# Designing an antibody against a YabP/YqfC family sporulation protein

An arginine on a β-strand marks this site on a YabP/YqfC family sporulation protein from Eubacteriales. It shares the surface with lysines, a glutamine and several hydrophobic side chains. The binder is an antibody Fv. All structures here are computed, so every effect on binding is a prediction rather than a measurement.

Target sequence: MTQVHFYDQTCVHVDGYRQIVSFDTTQVLLRCKKNMLVIEGNALRIASFDEAEITVRGDIAAVRWKVEEAEKHA

Starting design: VH: EVQLVESGGGLMRPGGSLKLSCAASGFTFNKYSMSWVRQTPEKRLEWVAYILNSGIITYYADTEKGRFTISRDNAKNTLYLQLSSLKIEDTAMYYCVRVQLGFRFTLYWGQGTSVTVSS VL: DIKMTQSPSSMYASLGERVTFTCKASQDVDDQVSWFQQRPGKSPKTLIYRASKLQDGVPSRFSGSGSGQDYSLTISSLEYEDMGVYFCLQYDLQPYTFGGGTKLELK

Structure prediction before any mutation:
Amino acid sequence: MTQVHFYDQTCVHVDGYRQIVSFDTTQVLLRCKKNMLVIEGNALRIASFDEAEITVRGDIAAVRWKVEEAEKHA
Amino acid sequence: EVQLVESGGGLMRPGGSLKLSCAASGFTFNKYSMSWVRQTPEKRLEWVAYILNSGIITYYADTEKGRFTISRDNAKNTLYLQLSSLKIEDTAMYYCVRVQLGFRFTLYWGQGTSVTVSS
Amino acid sequence: DIKMTQSPSSMYASLGERVTFTCKASQDVDDQVSWFQQRPGKSPKTLIYRASKLQDGVPSRFSGSGSGQDYSLTISSLEYEDMGVYFCLQYDLQPYTFGGGTKLELK
Repeated sequence: MTQVHFYDQTCVHVDGYRQIVSFDTTQVLLRCKKNMLVIEGNALRIASFDEAEITVRGDIAAVRWKVEEAEKHA
Repeated sequence: EVQLVESGGGLMRPGGSLKLSCAASGFTFNKYSMSWVRQTPEKRLEWVAYILNSGIITYYADTEKGRFTISRDNAKNTLYLQLSSLKIEDTAMYYCVRVQLGFRFTLYWGQGTSVTVSS
Repeated sequence: DIKMTQSPSSMYASLGERVTFTCKASQDVDDQVSWFQQRPGKSPKTLIYRASKLQDGVPSRFSGSGSGQDYSLTISSLEYEDMGVYFCLQYDLQPYTFGGGTKLELK
């Protein structure tokens, strides 16, 4: 089970992810069991992580589930 | 088209070191995570190391126990694998692999570079 | 670590024959299974992702199936170019692990 915790607009903690897929200062992409989670913002950095939990800091704009069709065009 | 060209393999004695390189072209290198996968003489495929698109996070197989270092130079479109403290069981063909981990899990493989470790 | 078991290690088949490869995971891998073909002297090539999805450019005679711990790859009618070694891979949990491979030879 994936849990997402917001700490104001500056920090997101995700529990229950499977793999960090990519990182840029504006986007962090996580693979979960059957879904992809996108963290969007500015000046993003990975503050800490382990095999199942990750903390992302920066200016957090959104966290959303990624729609599969979008991947075909990247 | 995606092209991955490995180099730097060779014949080594146990305890030696090698640095493998992989020149990438035909795609935006800094958008993709990369990996090294090796194939033993027994034809087994083993995941060796993985590095994020930005290079800030790496993962390693337990079997190398800190002997190998994966790195990338996104300005030069090049992936590296530093092999140290080589053992006979490290003998394999080493493949550079572009990894797509999204909904479409896809690996694009280079041609490989051979590493032989023998006394 | 999740172990992926492929058996047999080799098989022989005739052109036009239906061929099925099997792969068993040591635990449920939730369809996060890929299949690869390695033709003689070549690097591996992706055939199937997510247990049953055909990679672009792969002939329709290839199909994948299975769920949980049990997965299979089928060639509906064997062609000469299909000779080689076939590998499964789980990518559900790190470390991602490959099966030992099944070599397919022409009878």

The prefixes H: and L: mark the binder's heavy and light chains, each numbered sequentially. Target residues, such as that arginine, Arg31, carry no prefix. Each variant is built on the running best, initially the starting design, and compared with it.

## 1. H:F103R

H:F103R, in CDR-H3, is predicted to weaken binding greatly. The phenylalanine rests against Met36, Lys66, Val67, Glu68 and Glu71, whereas the arginine variant cannot be placed reliably. A flexible, charged side chain probably replaces the flat, nonpolar ring poorly.

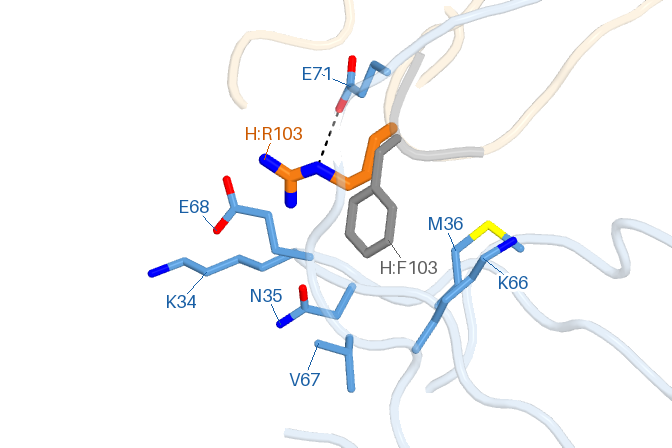
H:F103R near Met36, Lys66, Val67 and Glu68, with the old side chain gray, the new one orange and target residues blue. Here and below, any dashes link polar atoms that lie close in one sampled model; only those that persist from model to model count as bonds in the text.

## 2. H:S33D and L:R50L

With H:S33D in CDR-H1 and L:R50L in CDR-L2, predicted affinity decreases. The serine hydrogen-bonds to the Val21 backbone, and the arginine forms a salt bridge with Glu68 that leucine cannot make. The new binding geometry is uncertain, and either change could be responsible.

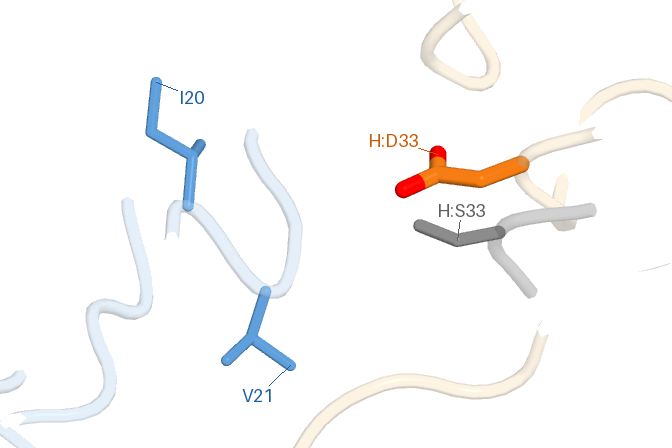
H:S33D beside Ile20 and Val21.

## 3. H:L101E

H:L101E, in CDR-H3, is favored by the calculation and becomes the running best. Leucine lies against Gln19 and Val21, which glutamate only grazes. Salt bridges appear from H:Arg104 to Glu71 and from L:Asp92 to Arg31, although H:Ser33 loses its hydrogen bond. Negative charge may suit this largely basic site.

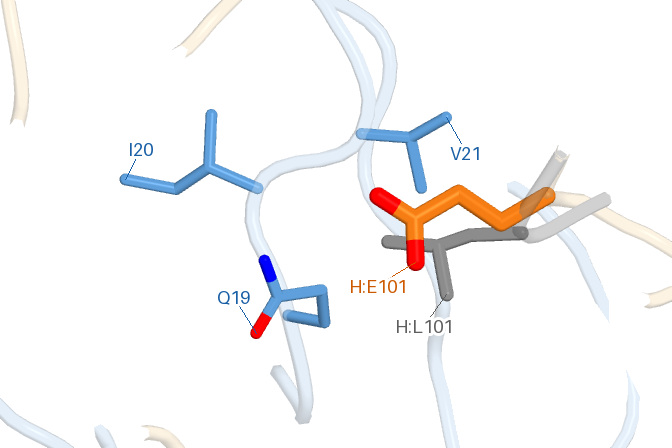
H:L101E with Gln19, Ile20 and Val21.

## 4. L:Q94F

L:Q94F, in CDR-L3, decreases predicted affinity. Glutamine brushes Gln19, while phenylalanine finds no lasting partner, and some CDR-H2 packing on Phe23 and Ile46 disappears. The ring seems to add bulk without a surface to cover.

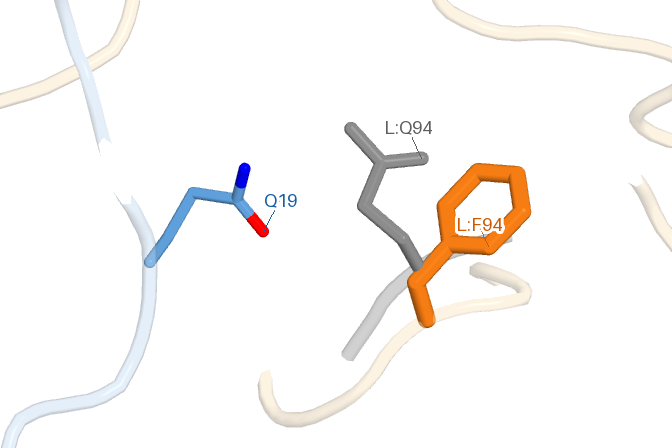
L:Q94F near Gln19.

## 5. H:L52F and H:N53L

The CDR-H2 pair H:L52F and H:N53L is strongly disfavored by the calculation. Phenylalanine extends the contacts at H:52 from Ile20 and Ser22 to Val21 and Phe23. However, leucine cannot reproduce the hydrogen bond from H:Asn53 to the Phe23 backbone, and H:Ser54 and H:Ile56 lose packing. These losses may outweigh the added contact.

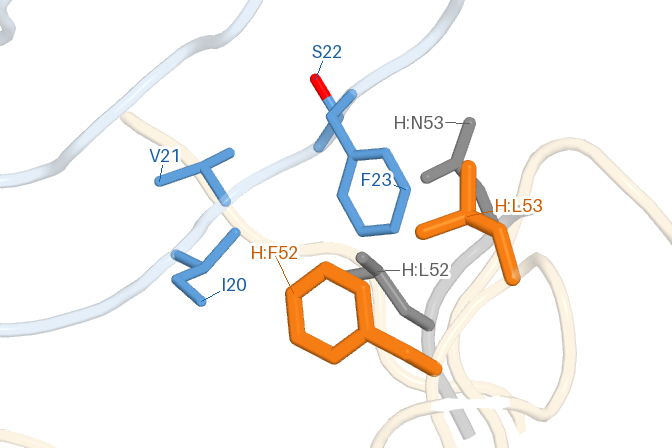
H:L52F and H:N53L along Ile20, Val21, Ser22 and Phe23.

## 6. H:L52I

H:L52I is predicted to strengthen binding and is carried forward. Leucine sits against Ile20 and Ser22, whereas isoleucine only skims Gln19, Ile20 and Phe23. Meanwhile H:Tyr50 settles against Gln19 and H:Glu101 against Val21, though the H:Arg104 salt bridge goes. The benefit may be indirect, with the different branching letting neighbors fit.

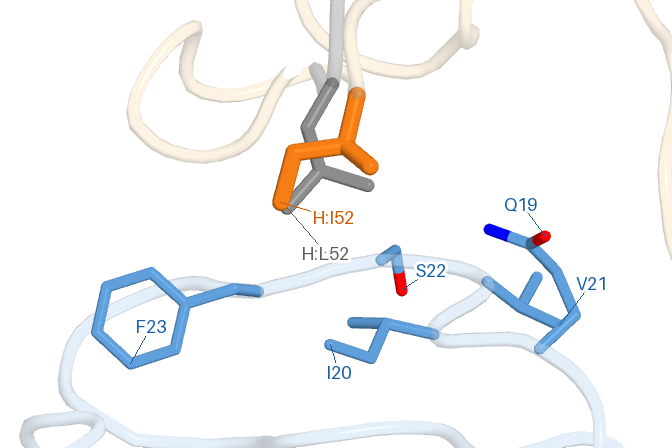
H:L52I beside the stretch from Gln19 to Phe23.

## 7. L:Y96S

Predicted affinity decreases sharply with L:Y96S, in CDR-L3. Tyrosine hydrogen-bonds to Gln19 and Arg31, while serine makes no consistent contact. Serine also has a hydroxyl, but is probably too short to deliver it. The salt bridge between L:Arg50 and Glu68 is lost too.

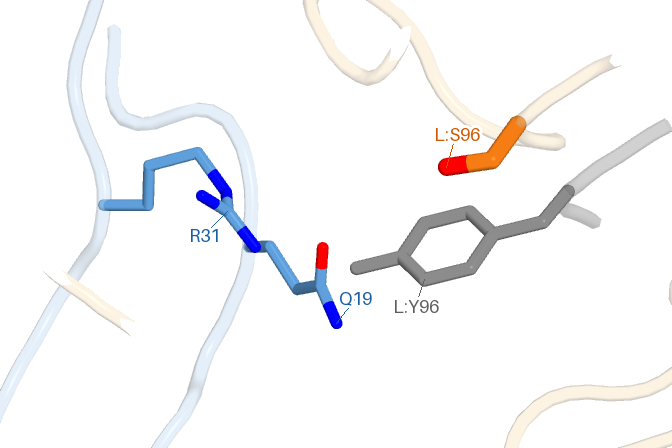
L:Y96S with Gln19 and Arg31.

## 8. H:I57F

H:I57F, in CDR-H2, is disfavored by the calculation. Both side chains meet Ile20, Ile46 and Phe49, so the contacts do not explain the result. The ring may simply be too bulky for this patch.

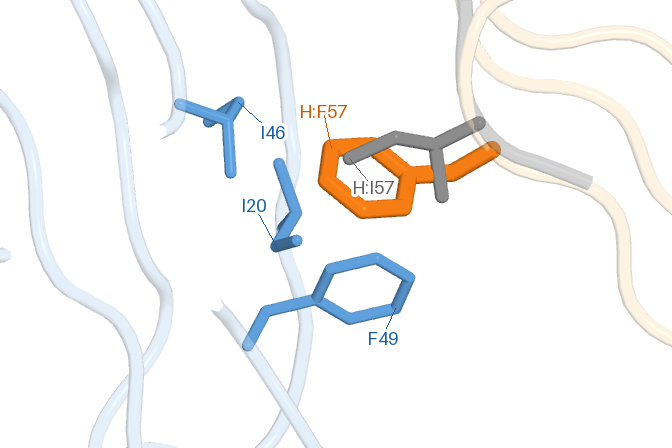
H:I57F with Ile20, Ile46 and Phe49.

## 9. H:E101P and L:Q94F

Together, H:E101P and L:Q94F are predicted to weaken binding substantially. In the running best, H:Glu101 now forms a salt bridge with Arg31, and L:Gln94 hydrogen-bonds to Gln19. These interactions vanish, although proline still touches Val21. L:Q94F alone costs less in variant 4, suggesting that proline adds harm, though the backgrounds differ.

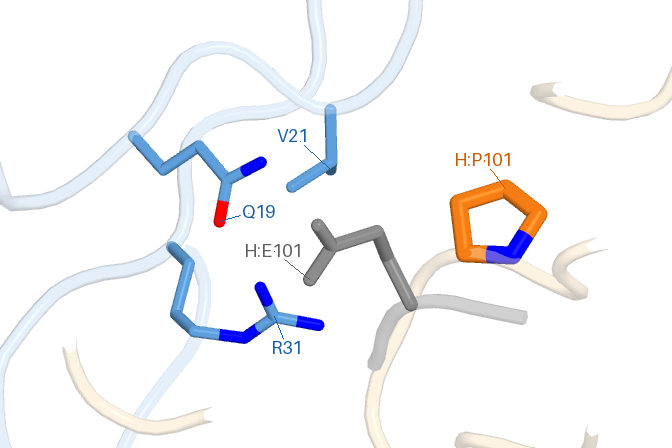
H:E101P near Gln19, Val21 and Arg31.

## 10. H:I57A and H:F103N

Combining H:I57A with H:F103N decreases predicted affinity. Alanine keeps Ile20 and Phe49 but gives up Ile46. Of the phenylalanine's broad footprint, asparagine retains only Glu68. Losing the ring is a plausible cause, but this pair cannot separate the effects.

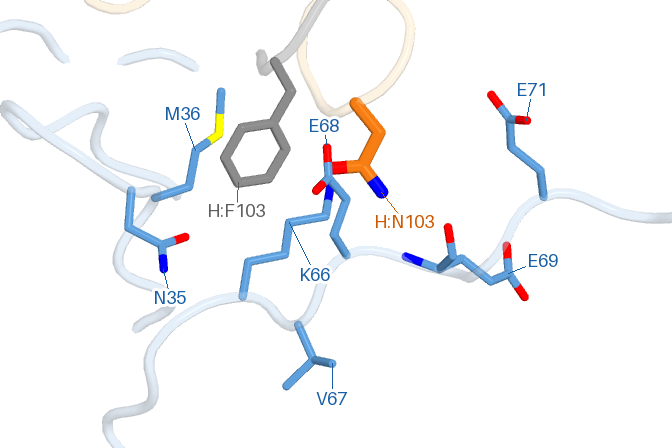
H:F103N near Met36, Lys66, Val67 and Glu68.

## 11. L:D56S and L:D92S

The calculation disfavors L:D56S, in CDR-L2, combined with L:D92S, in CDR-L3. Neither residue at L:56 engages the target steadily. At L:92, serine offers hydrogen bonds but forfeits the aspartate's salt bridges to Arg18 and Arg31. Neutral polarity appears to be an incomplete substitute for charge.

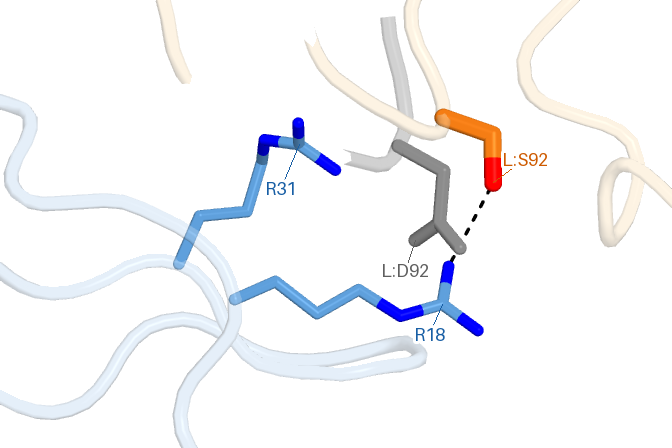
L:D92S with Arg18 and Arg31.

## 12. H:I56W and L:Q32Y

H:I56W in CDR-H2 and L:Q32Y in CDR-L1 are jointly predicted to weaken binding. Tryptophan contacts Phe23 as isoleucine does. Tyrosine turns a glancing contact with Arg31 into packing and hydrogen-bonds to the Lys33 backbone. Nearby, however, L:Asp30 loses its polar links to Lys34, which may offset these gains.

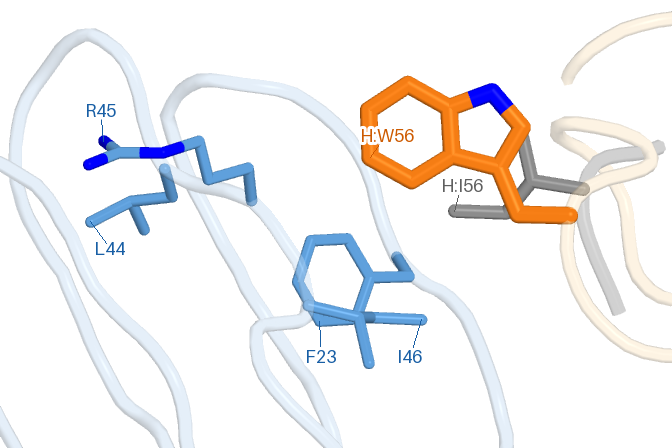
H:I56W near Phe23, Leu44, Arg45 and Ile46.

## 13. H:F103V and L:L93P

With H:F103V and the CDR-L3 change L:L93P, predicted affinity decreases steeply. Valine keeps Glu68 and a backbone hydrogen bond to Glu71 but misses Met36, Lys66 and Val67. Proline loses most of the leucine's contact with Arg18. The binder also shifts on the target, perhaps because both loops lose support.

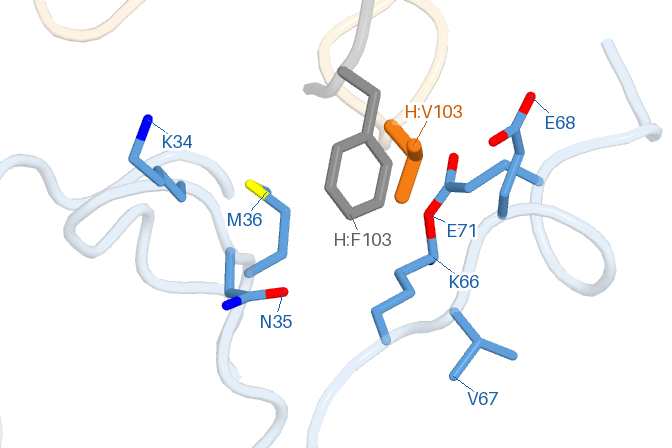
H:F103V near Met36, Lys66, Val67, Glu68 and Glu71.

## 14. H:R104K

H:R104K, in CDR-H3, leaves predicted affinity essentially unchanged and is not retained. Arginine now makes only marginal contact with Glu71, and lysine has no stable partner. A charge-preserving swap at such a loosely engaged position probably alters little.

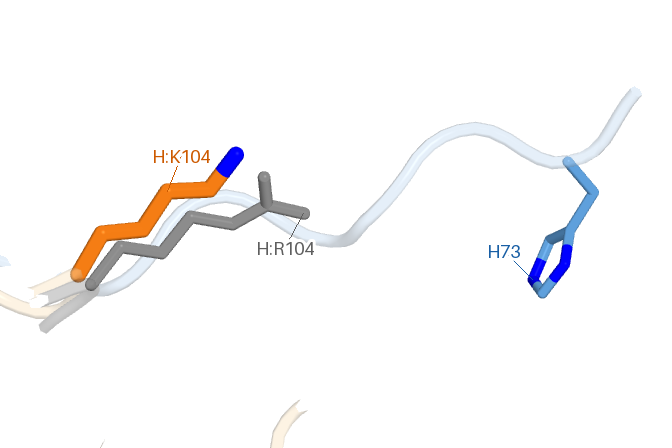
H:R104K near His73.

## 15. L:D92L

L:D92L is predicted to weaken binding. Leucine leans on Arg18 but loses the salt bridges to Arg18 and Arg31, along with a backbone hydrogen bond to Arg31. This isolated change supports the inference from variant 11 that negative charge matters here.

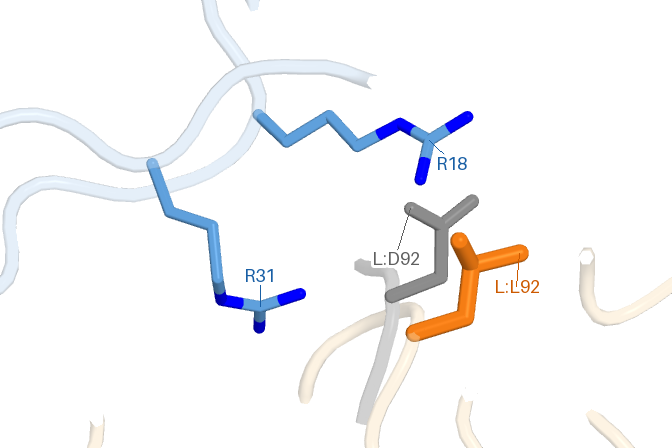
L:D92L with Arg18 and Arg31.

## 16. H:I56V and H:I57A

With H:I56V and H:I57A, predicted affinity increases, and both enter the running best. Valine keeps Phe23 and gains Ile46, while alanine releases Ile20 and Ile46 but keeps Phe49. H:Ile52 now packs against Ile20 and H:Tyr59 against Phe49. Smaller side chains may let the loop seat better, though neither change can be credited alone.

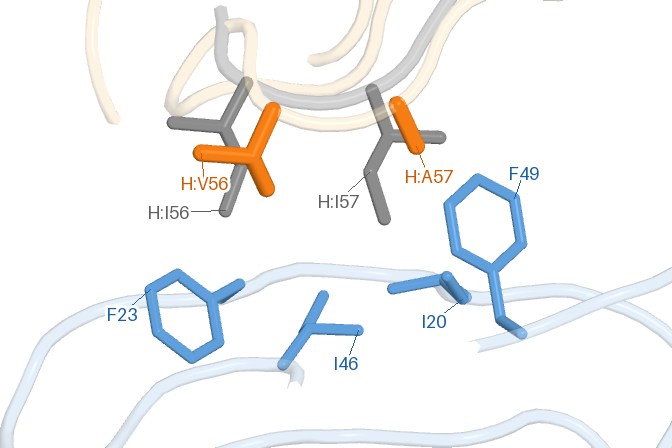
H:I56V and H:I57A with Ile20, Phe23, Ile46 and Phe49.

## 17. H:T58A and L:Y91H

H:T58A in CDR-H2, paired with L:Y91H in CDR-L3, is disfavored by the calculation. H:58 has no persistent target contact before or after. The backbone of L:Tyr91 hydrogen-bonds to Arg31, which histidine scarcely reaches, and L:Tyr96 also loses its bond to Arg31. Disturbance around that arginine is the likelier explanation.

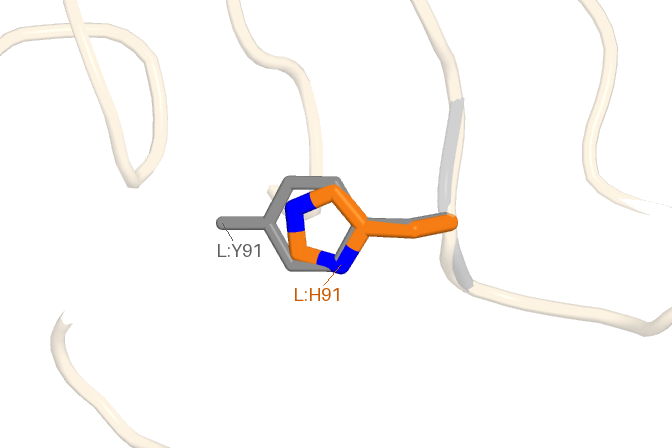
L:Y91H, with the old binder overlaid on the new pose and no target residue close enough to draw.

## What this target wants from a binder

The overall best is variant 16, which carries H:L52I, H:I56V, H:I57A and H:L101E. The calculation strongly favors it over the starting design, with moderate confidence in its modeled interface.

Final design: VH: EVQLVESGGGLMRPGGSLKLSCAASGFTFNKYSMSWVRQTPEKRLEWVAYIINSGVATYYADTEKGRFTISRDNAKNTLYLQLSSLKIEDTAMYYCVRVQEGFRFTLYWGQGTSVTVSS VL: DIKMTQSPSSMYASLGERVTFTCKASQDVDDQVSWFQQRPGKSPKTLIYRASKLQDGVPSRFSGSGSGQDYSLTISSLEYEDMGVYFCLQYDLQPYTFGGGTKLELK

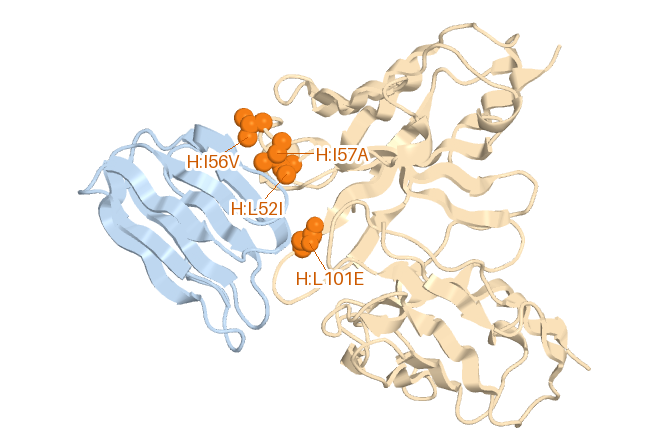
The final complex, with the target pale blue, the binder pale orange and side chains that differ from the start as orange spheres.

The predictions favor an acidic, hydrogen-bonding surface opposite Arg18, Gln19 and Arg31. H:Glu101 pairs with Arg31 and L:Asp92 with Arg18, supported by L:Gln94, the long reach of L:Tyr96 and the backbone of L:Tyr91. Elsewhere the charges are reversed, with L:Arg50 meeting Glu68.

They also favor nonpolar side chains sized to their location. H:Phe103 spreads an aromatic ring over Met36, Lys66, Val67 and Glu68. Opposite Ile20, Phe23, Ile46 and Phe49, the preference is for compact aliphatic residues at H:52, H:56 and H:57, with H:Asn53 bonding to the target backbone.

The calculations argue against adding aromatic bulk at those CDR-H2 positions or L:94, replacing the H:103 ring, shortening L:Tyr96 and removing the acids that face the arginines. Where that advice rests only on paired changes, it is more tentative.